Q: The target is the biofilm development protein AriR from Enterobacterales: MEQNALASTESQLSEYFQHAGSEYASEKEIIALIYKQLAAVKLRVSNKDIILALLERLESEHDVVQLDIYRQALELIVQRTPDDIAS

The starting nanobody, numbered sequentially along its chain, is: QVQLQESGGGLVQAGGSLRLSCAASGSISSILESGWYRQAPGKEREFVAAILSRGKTNYADSVKGRFTISRDNAKNTVYLQMNSLKPEDTAVYYCAVLIEDETIYAYWGQGTQVTVSS

Modelled complex:
Amino acid sequence: MEQNALASTESQLSEYFQHAGSEYASEKEIIALIYKQLAAVKLRVSNKDIILALLERLESEHDVVQLDIYRQALELIVQRTPDDIAS
Amino acid sequence: QVQLQESGGGLVQAGGSLRLSCAASGSISSILESGWYRQAPGKEREFVAAILSRGKTNYADSVKGRFTISRDNAKNTVYLQMNSLKPEDTAVYYCAVLIEDETIYAYWGQGTQVTVSS
């Protein structure tokens, strides 16, 4: 989580949004959008909040390209490390 | 704790079919998603298919139209029907579930080998 590590990534995401309108946001851009939407109504936003939002979008979305992106976003968040496999 | 047991893997010729099963047991709370992932030698684990708590299914592009995920809630079992198998489908297949209990936990099975010969 790494605010400084994301600084140049944030600039790249802003450029993609400015090109935007014609195509889908990336999985990282979707996470950032969900975070922003949640932060408007919550003092703290957890990974659980973001995961639940993504699962809801997966349940309701019908566009197969958008679904693929939501799935990729979910996988980034769920933290599927060797620790989860071992336990 | 939740335990997952996969079965149904094996050796099959290209064009053939297999059905994988994943039986969940233990202290099962709210299951948000059940799914299948696979890992071929030298590659990262990749998503195959999932069924969400309200029944919607999602598939990787590489398996759409050939694989079908389904669920029997009475048996706490999820299935992956794999048709028109290709050598590229050769991998260890892992069952996974996301469970909510205060927070979200991912549980994984130990995997079952699927080998598709040409």

A: All structures and outcomes here are computed predictions, not measurements.

Q: The first step makes N58Q in CDR2, with L98G and I104Y in CDR3. Binder N58 hydrogen-bonds to target R71, L98 rests against target V78, and I104 meets target K48, I51 and L52. How does this compare with the starting template?

A: It probably underperforms by a wide margin, so the template stays. The variant cannot be placed reliably on the target. Glycine may leave a hydrophobic gap while tyrosine crowds its neighbours.

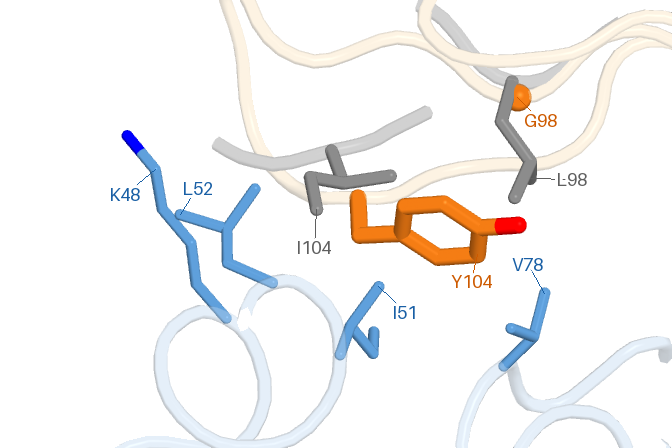
I104Y and L98G overlaid on the template's pose near target K48, I51, L52 and V78, with old side chains gray, new ones orange and target residues blue. Only one of the repeated predictions is pictured each time, with dashes for its possible hydrogen bonds; the text goes by what most predictions agree on, which may be fewer bonds.

Q: How would you describe the impact of S53N, K56N and E100Y? Binder S53 has a backbone hydrogen bond with target E59, K56 bonds to the backbone of target L58 and E61, and E100 forms a salt bridge with target K48.

A: Strongly negative, most likely. The new contacts are uncertain, but tyrosine cannot keep the charge pair, and asparagine may fall short of lysine's reach.

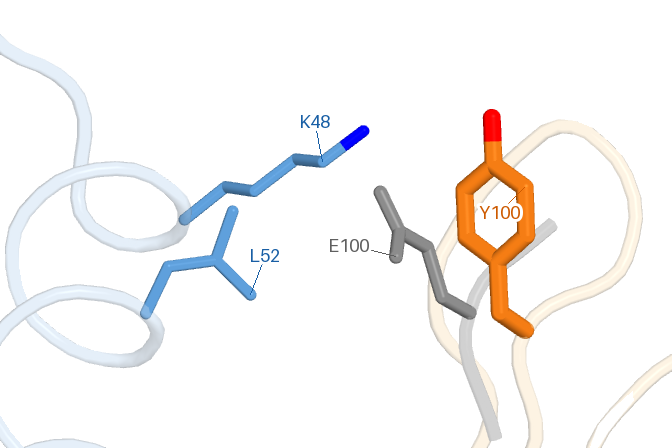
E100Y overlaid on the template's pose beside target K48 and L52.

Q: Binder E33 in CDR1 pairs with target R71, and binder L52 in CDR2 lies against target L58 and E59. Should E33Q and L52S, combined with I104L beside target I51, be avoided?

A: Yes, predicted binding drops sharply, and no dependable arrangement emerges. Neutralizing a salt bridge while shrinking a hydrophobic side chain could explain it, though the leucine at 104 may also fit poorly.

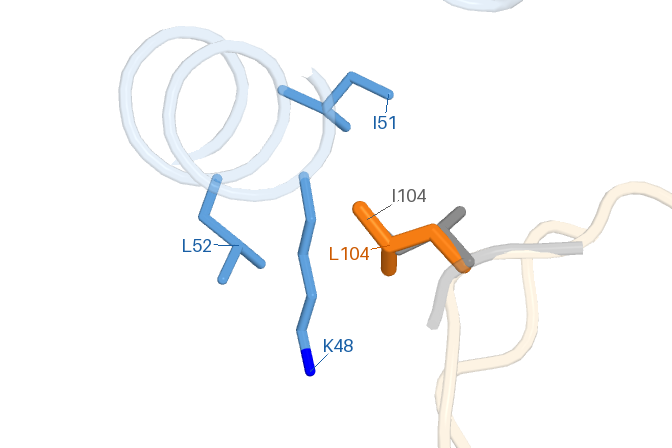
I104L superimposed on the template near target K48, I51 and L52.

Q: Do R54S, K56R and E102F strengthen the hold? Binder R54 forms salt bridges with target E56 and E59, K56 reaches the target backbone, and E102 has a backbone hydrogen bond with target K48.

A: No, modelled binding gets weaker, and the placement is doubtful. Serine removes a positive charge beside an acidic patch, and arginine may not reproduce lysine's hydrogen bonds.

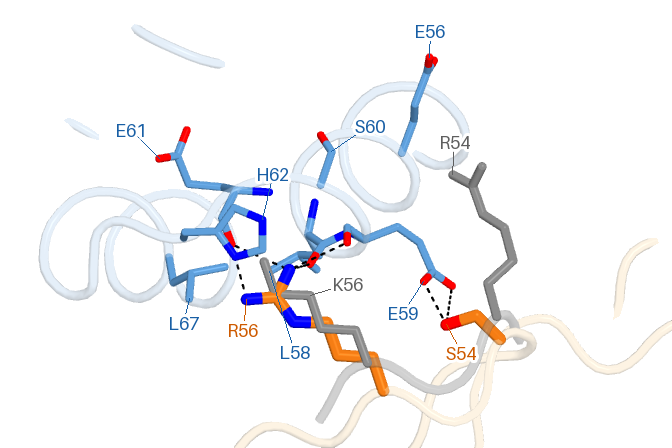
K56R and R54S with target E56, L58, E59 and E61.

Q: How do L52W, K56E and I104V compare with the template? The first two replace side chains touching target L58 and E59, and the third trims the one against target K48, I51 and L52.

A: They probably fall far short. Without a trustworthy complex I can only infer why: glutamate may be repelled by target E59, and tryptophan may be too bulky.

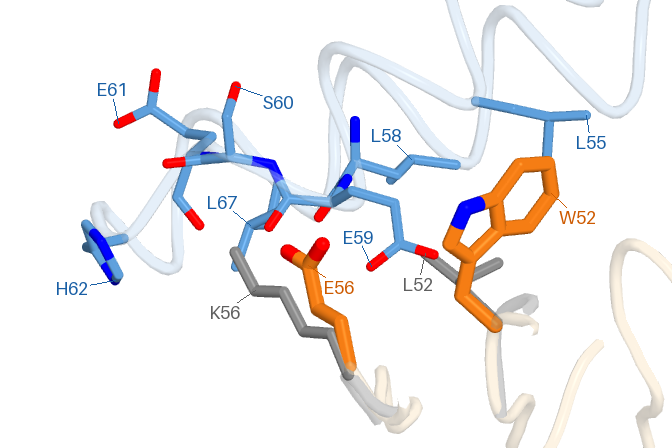
K56E and L52W overlaid on the template near target L55, L58, E59 and E61.

Q: What is the impact of L52Y with G55I? Binder L52 contacts target L58 and E59, while G55 only grazes that glutamate.

A: Negative, most likely, with the binding geometry unresolved. Both substitutions add bulk to CDR2, and losing glycine may restrict how the loop turns.

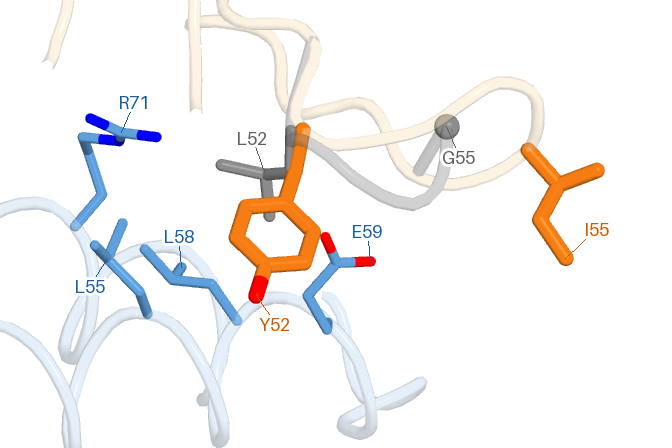
L52Y and G55I set on the template's pose by target L55, L58 and E59.

Q: Should L32P, E102D and A106G be avoided? Binder L32 in CDR1 nestles against target L52 and L55, E102 has its backbone bond with target K48, and A106 brushes target V78.

A: As a set, yes: expected binding falls steeply, and the model settles on no clear complex. Proline may distort CDR1 while giving up the contact between leucines.

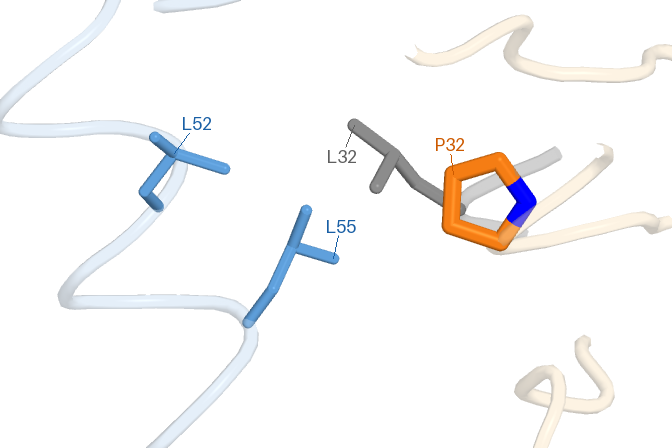
L32P superimposed on the template beside target L52 and L55.

Q: Do A50D, L52K and N58I tighten CDR2's grip? Binder A50 lightly touches target R71, N58 hydrogen-bonds to it, and binder L52 leans on target L58 and E59.

A: No, the predicted grip is much weaker, with no reliable contacts to inspect. Partly burying two new charges could be costly, and isoleucine's side chain cannot hydrogen-bond.

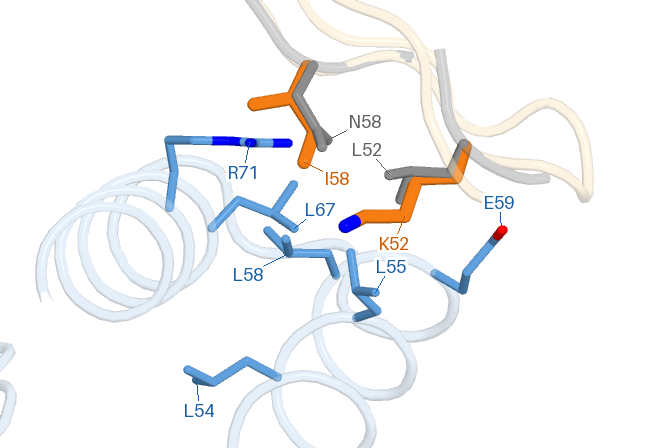
L52K and N58I overlaid on the template near target L58, E59, L67 and R71.

Q: How do L32F, L52Q and S53R measure up? The two binder leucines together cover target L52, L55, L58 and E59, and binder S53 has the backbone bond with that glutamate.

A: They probably do far worse than the template, and the docking is uncertain. The target's row of leucines may suit compact aliphatic partners better than a large ring or a polar amide.

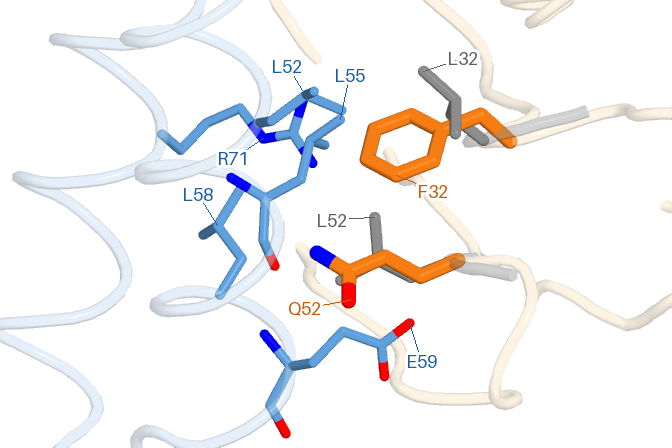
L52Q and L32F set on the template's pose by target L52, L55, L58 and E59.

Q: What effect do L52P and E100Y have? They replace the binder's leucine against target L58 and E59 and its glutamate paired with target K48.

A: A large negative one, most likely, leaving no credible placement. Proline may bend CDR2 out of shape. Both variants carrying E100Y fare badly, though neither isolates the lost salt bridge.

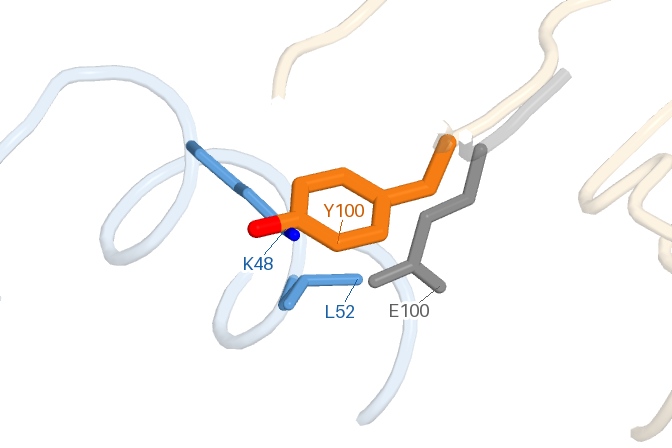
E100Y superimposed on the template next to target K48 and L52.

Q: Should I steer clear of E33D, E102Y and I104V? Binder E33 pairs with target R71, E102 bonds with target K48, and I104 sits against target K48, I51 and L52.

A: Yes, computed binding drops heavily, and the interface is unresolved. Aspartate and valine keep the original chemistry but are each a carbon smaller, so reach may matter. The tyrosine could also be responsible.

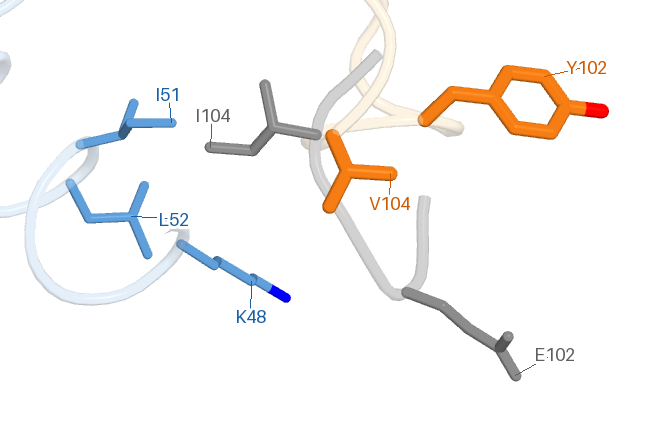
I104V and E102Y overlaid on the template near target K48, I51 and L52.

Q: Do E33I, L52I and T103V strengthen binding? Binder E33 supplies the salt bridge to target R71, binder L52 touches target L58 and E59, and T103 skims target K48.

A: No, binding is predicted to weaken greatly, with no firm orientation. Target R71 would lose its charged partner, and even an isomer of leucine may fit differently.

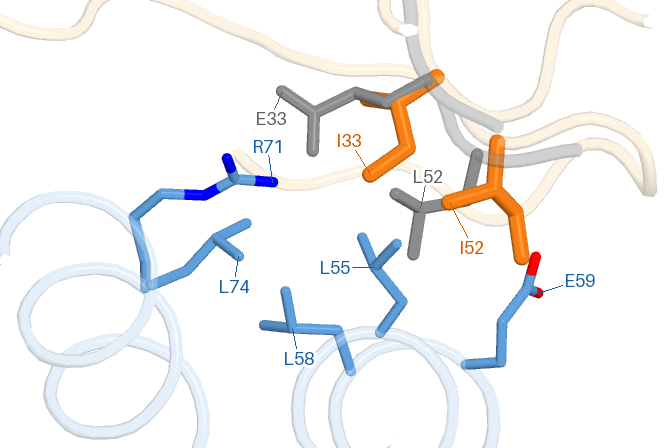
E33I and L52I set on the template's pose by target L55, L58, E59 and R71.

Q: How do S30G, R54K and N58H compare with the template? Binder S30 has no lasting target contact, R54 pairs with target E56 and E59, and N58 hydrogen-bonds to target R71.

A: This variant probably outperforms it, and becomes the template. H58 keeps the hydrogen bond and adds packing against target L67 and R71. K54 loses the salt bridges but retains its backbone bond and packing with target E59, while G30 stays unengaged. The backbone bond with target K48 shifts from binder E102 to D101. Histidine's polar ring plausibly helps, but no variant tests it alone.

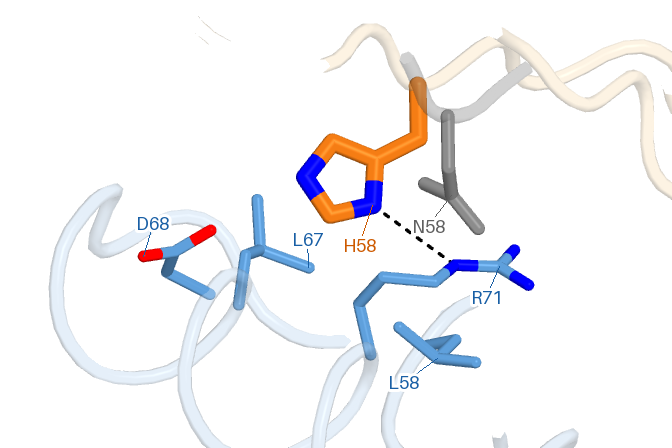
N58H with target L58, L67, D68 and R71.

Q: How would you describe the impact of L52F, H58L and L98D? Binder L52 meets target L58 and E59, H58 engages target L67 and R71, and L98 covers target V78.

A: Very negative, most likely, so the new template stands. The contacts cannot be trusted, but leucine would forfeit histidine's hydrogen bond, and aspartate would put a charge against a hydrophobic valine.

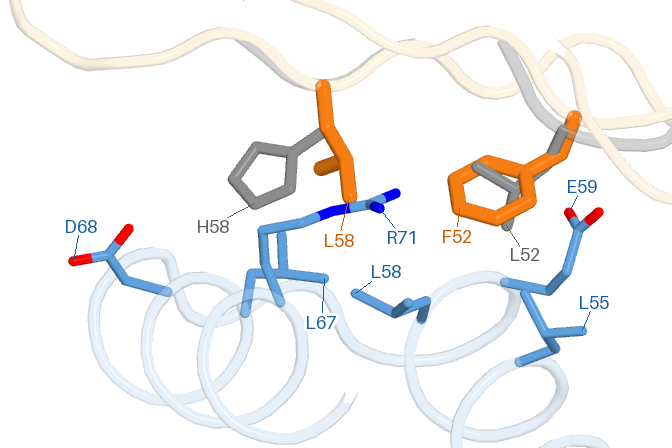
L52F and H58L overlaid on the template near target L58, E59, L67 and R71.

Q: Should L98P with I104V be avoided? Binder L98 rests on target V78, and I104 on target K48, I51 and L52.

A: Yes, predicted binding drops sharply, without a well-defined complex. Proline may disrupt the strand entering CDR3, while valine offers less hydrophobic surface.

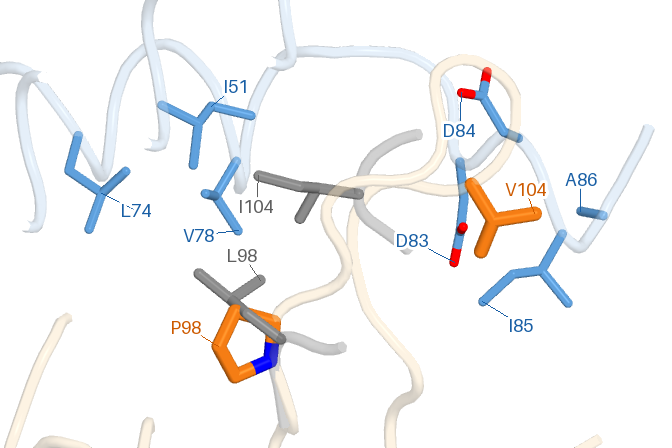
I104V and L98P superimposed on the template by target I51, L74 and V78.

Q: Do I28T in CDR1 and Y105T in CDR3 strengthen the hold? Neither original residue touches the target consistently.

A: Yes, modelled binding strengthens, and both enter the template. Neither threonine makes a stable target contact, so the contacts do not explain the gain.

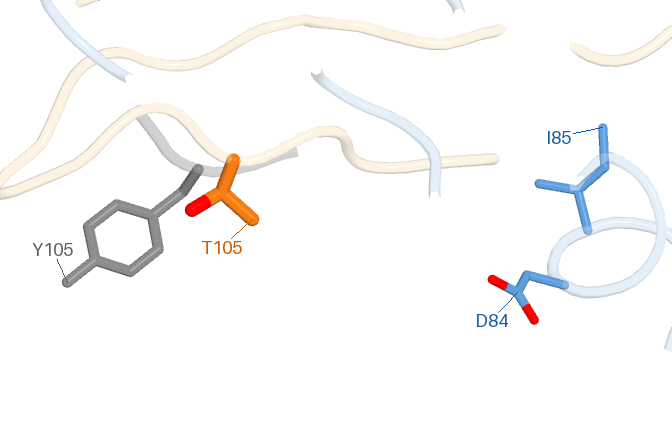
Y105T with target D84 and I85.

Q: How do S53K, D101G and A106Q compare with this template? Binder S53 now only grazes target E59, D101 has a backbone bond with target K48, and A106 has no persistent contact.

A: They probably outperform it, and all are kept. K53 makes a backbone bond with target E59, G101 preserves the one with target K48, and Q106 reaches target V78. Binder L52 also gains contact with target L55. The added packing and a positive charge near the acidic patch may both help, though their shares cannot be separated.

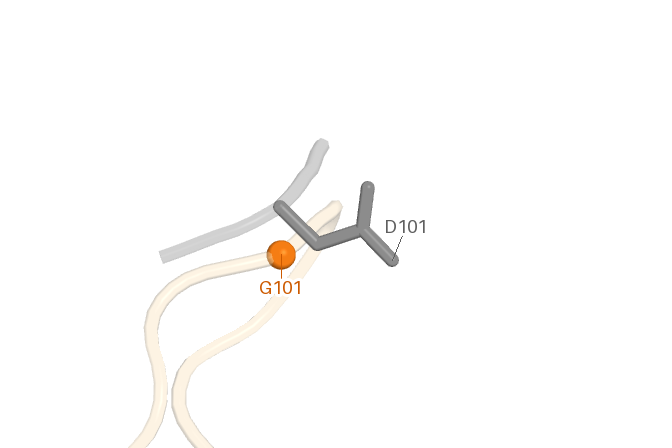
D101G, with no target residue near enough to be drawn.

Q: Which design is best overall?

A: The one carrying I28T, S30G, S53K, R54K, N58H, D101G, Y105T and A106Q, predicted to bind far better than the start: QVQLQESGGGLVQAGGSLRLSCAASGSTSGILESGWYRQAPGKEREFVAAILKKGKTHYADSVKGRFTISRDNAKNTVYLQMNSLKPEDTAVYYCAVLIEGETITQYWGQGTQVTVSS

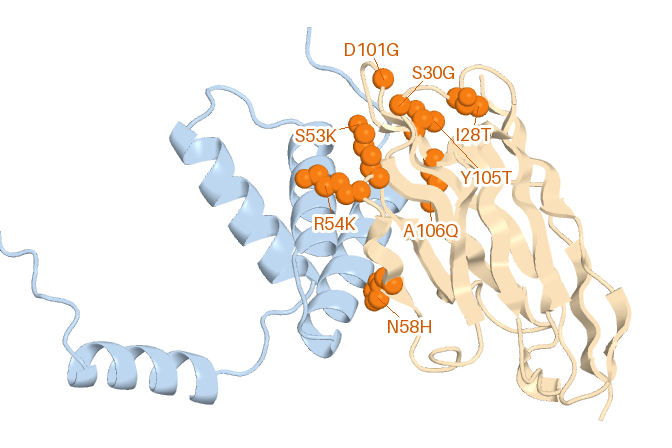
The final complex, with the target pale blue, the binder pale orange and side chains differing from the start as orange spheres.

Q: What does this target want from a binder?

A: The predictions favor aliphatic side chains against its helices: binder L32 on target L52 and L55, binder L52 on target L55 and L58, L98 on target L74 and V78, and I104 on target I51 and L52. Binder Q106 adds cover on target V78, while framework Y37 and F47 meet target E75 and R71, respectively.

Around that core, they favor matched polar groups. Binder E33 and E100 pair with target R71 and K48, respectively. Lysines at binder 53, 54 and 56 sit by target E59, with hydrogen bonds that involve backbone atoms. Binder H58 lies against target L67 and, in the final design, hydrogen-bonds to target D68 and R71.

They disfavor combinations that put prolines or charges at the hydrophobic positions, replace binder E33 or E100, or alter binder K56. Every variant changing binder L52 or I104 is predicted to be worse, even with conservative substitutions, though always alongside other changes. The predicted gains come from keeping that core and adjusting the residues around it.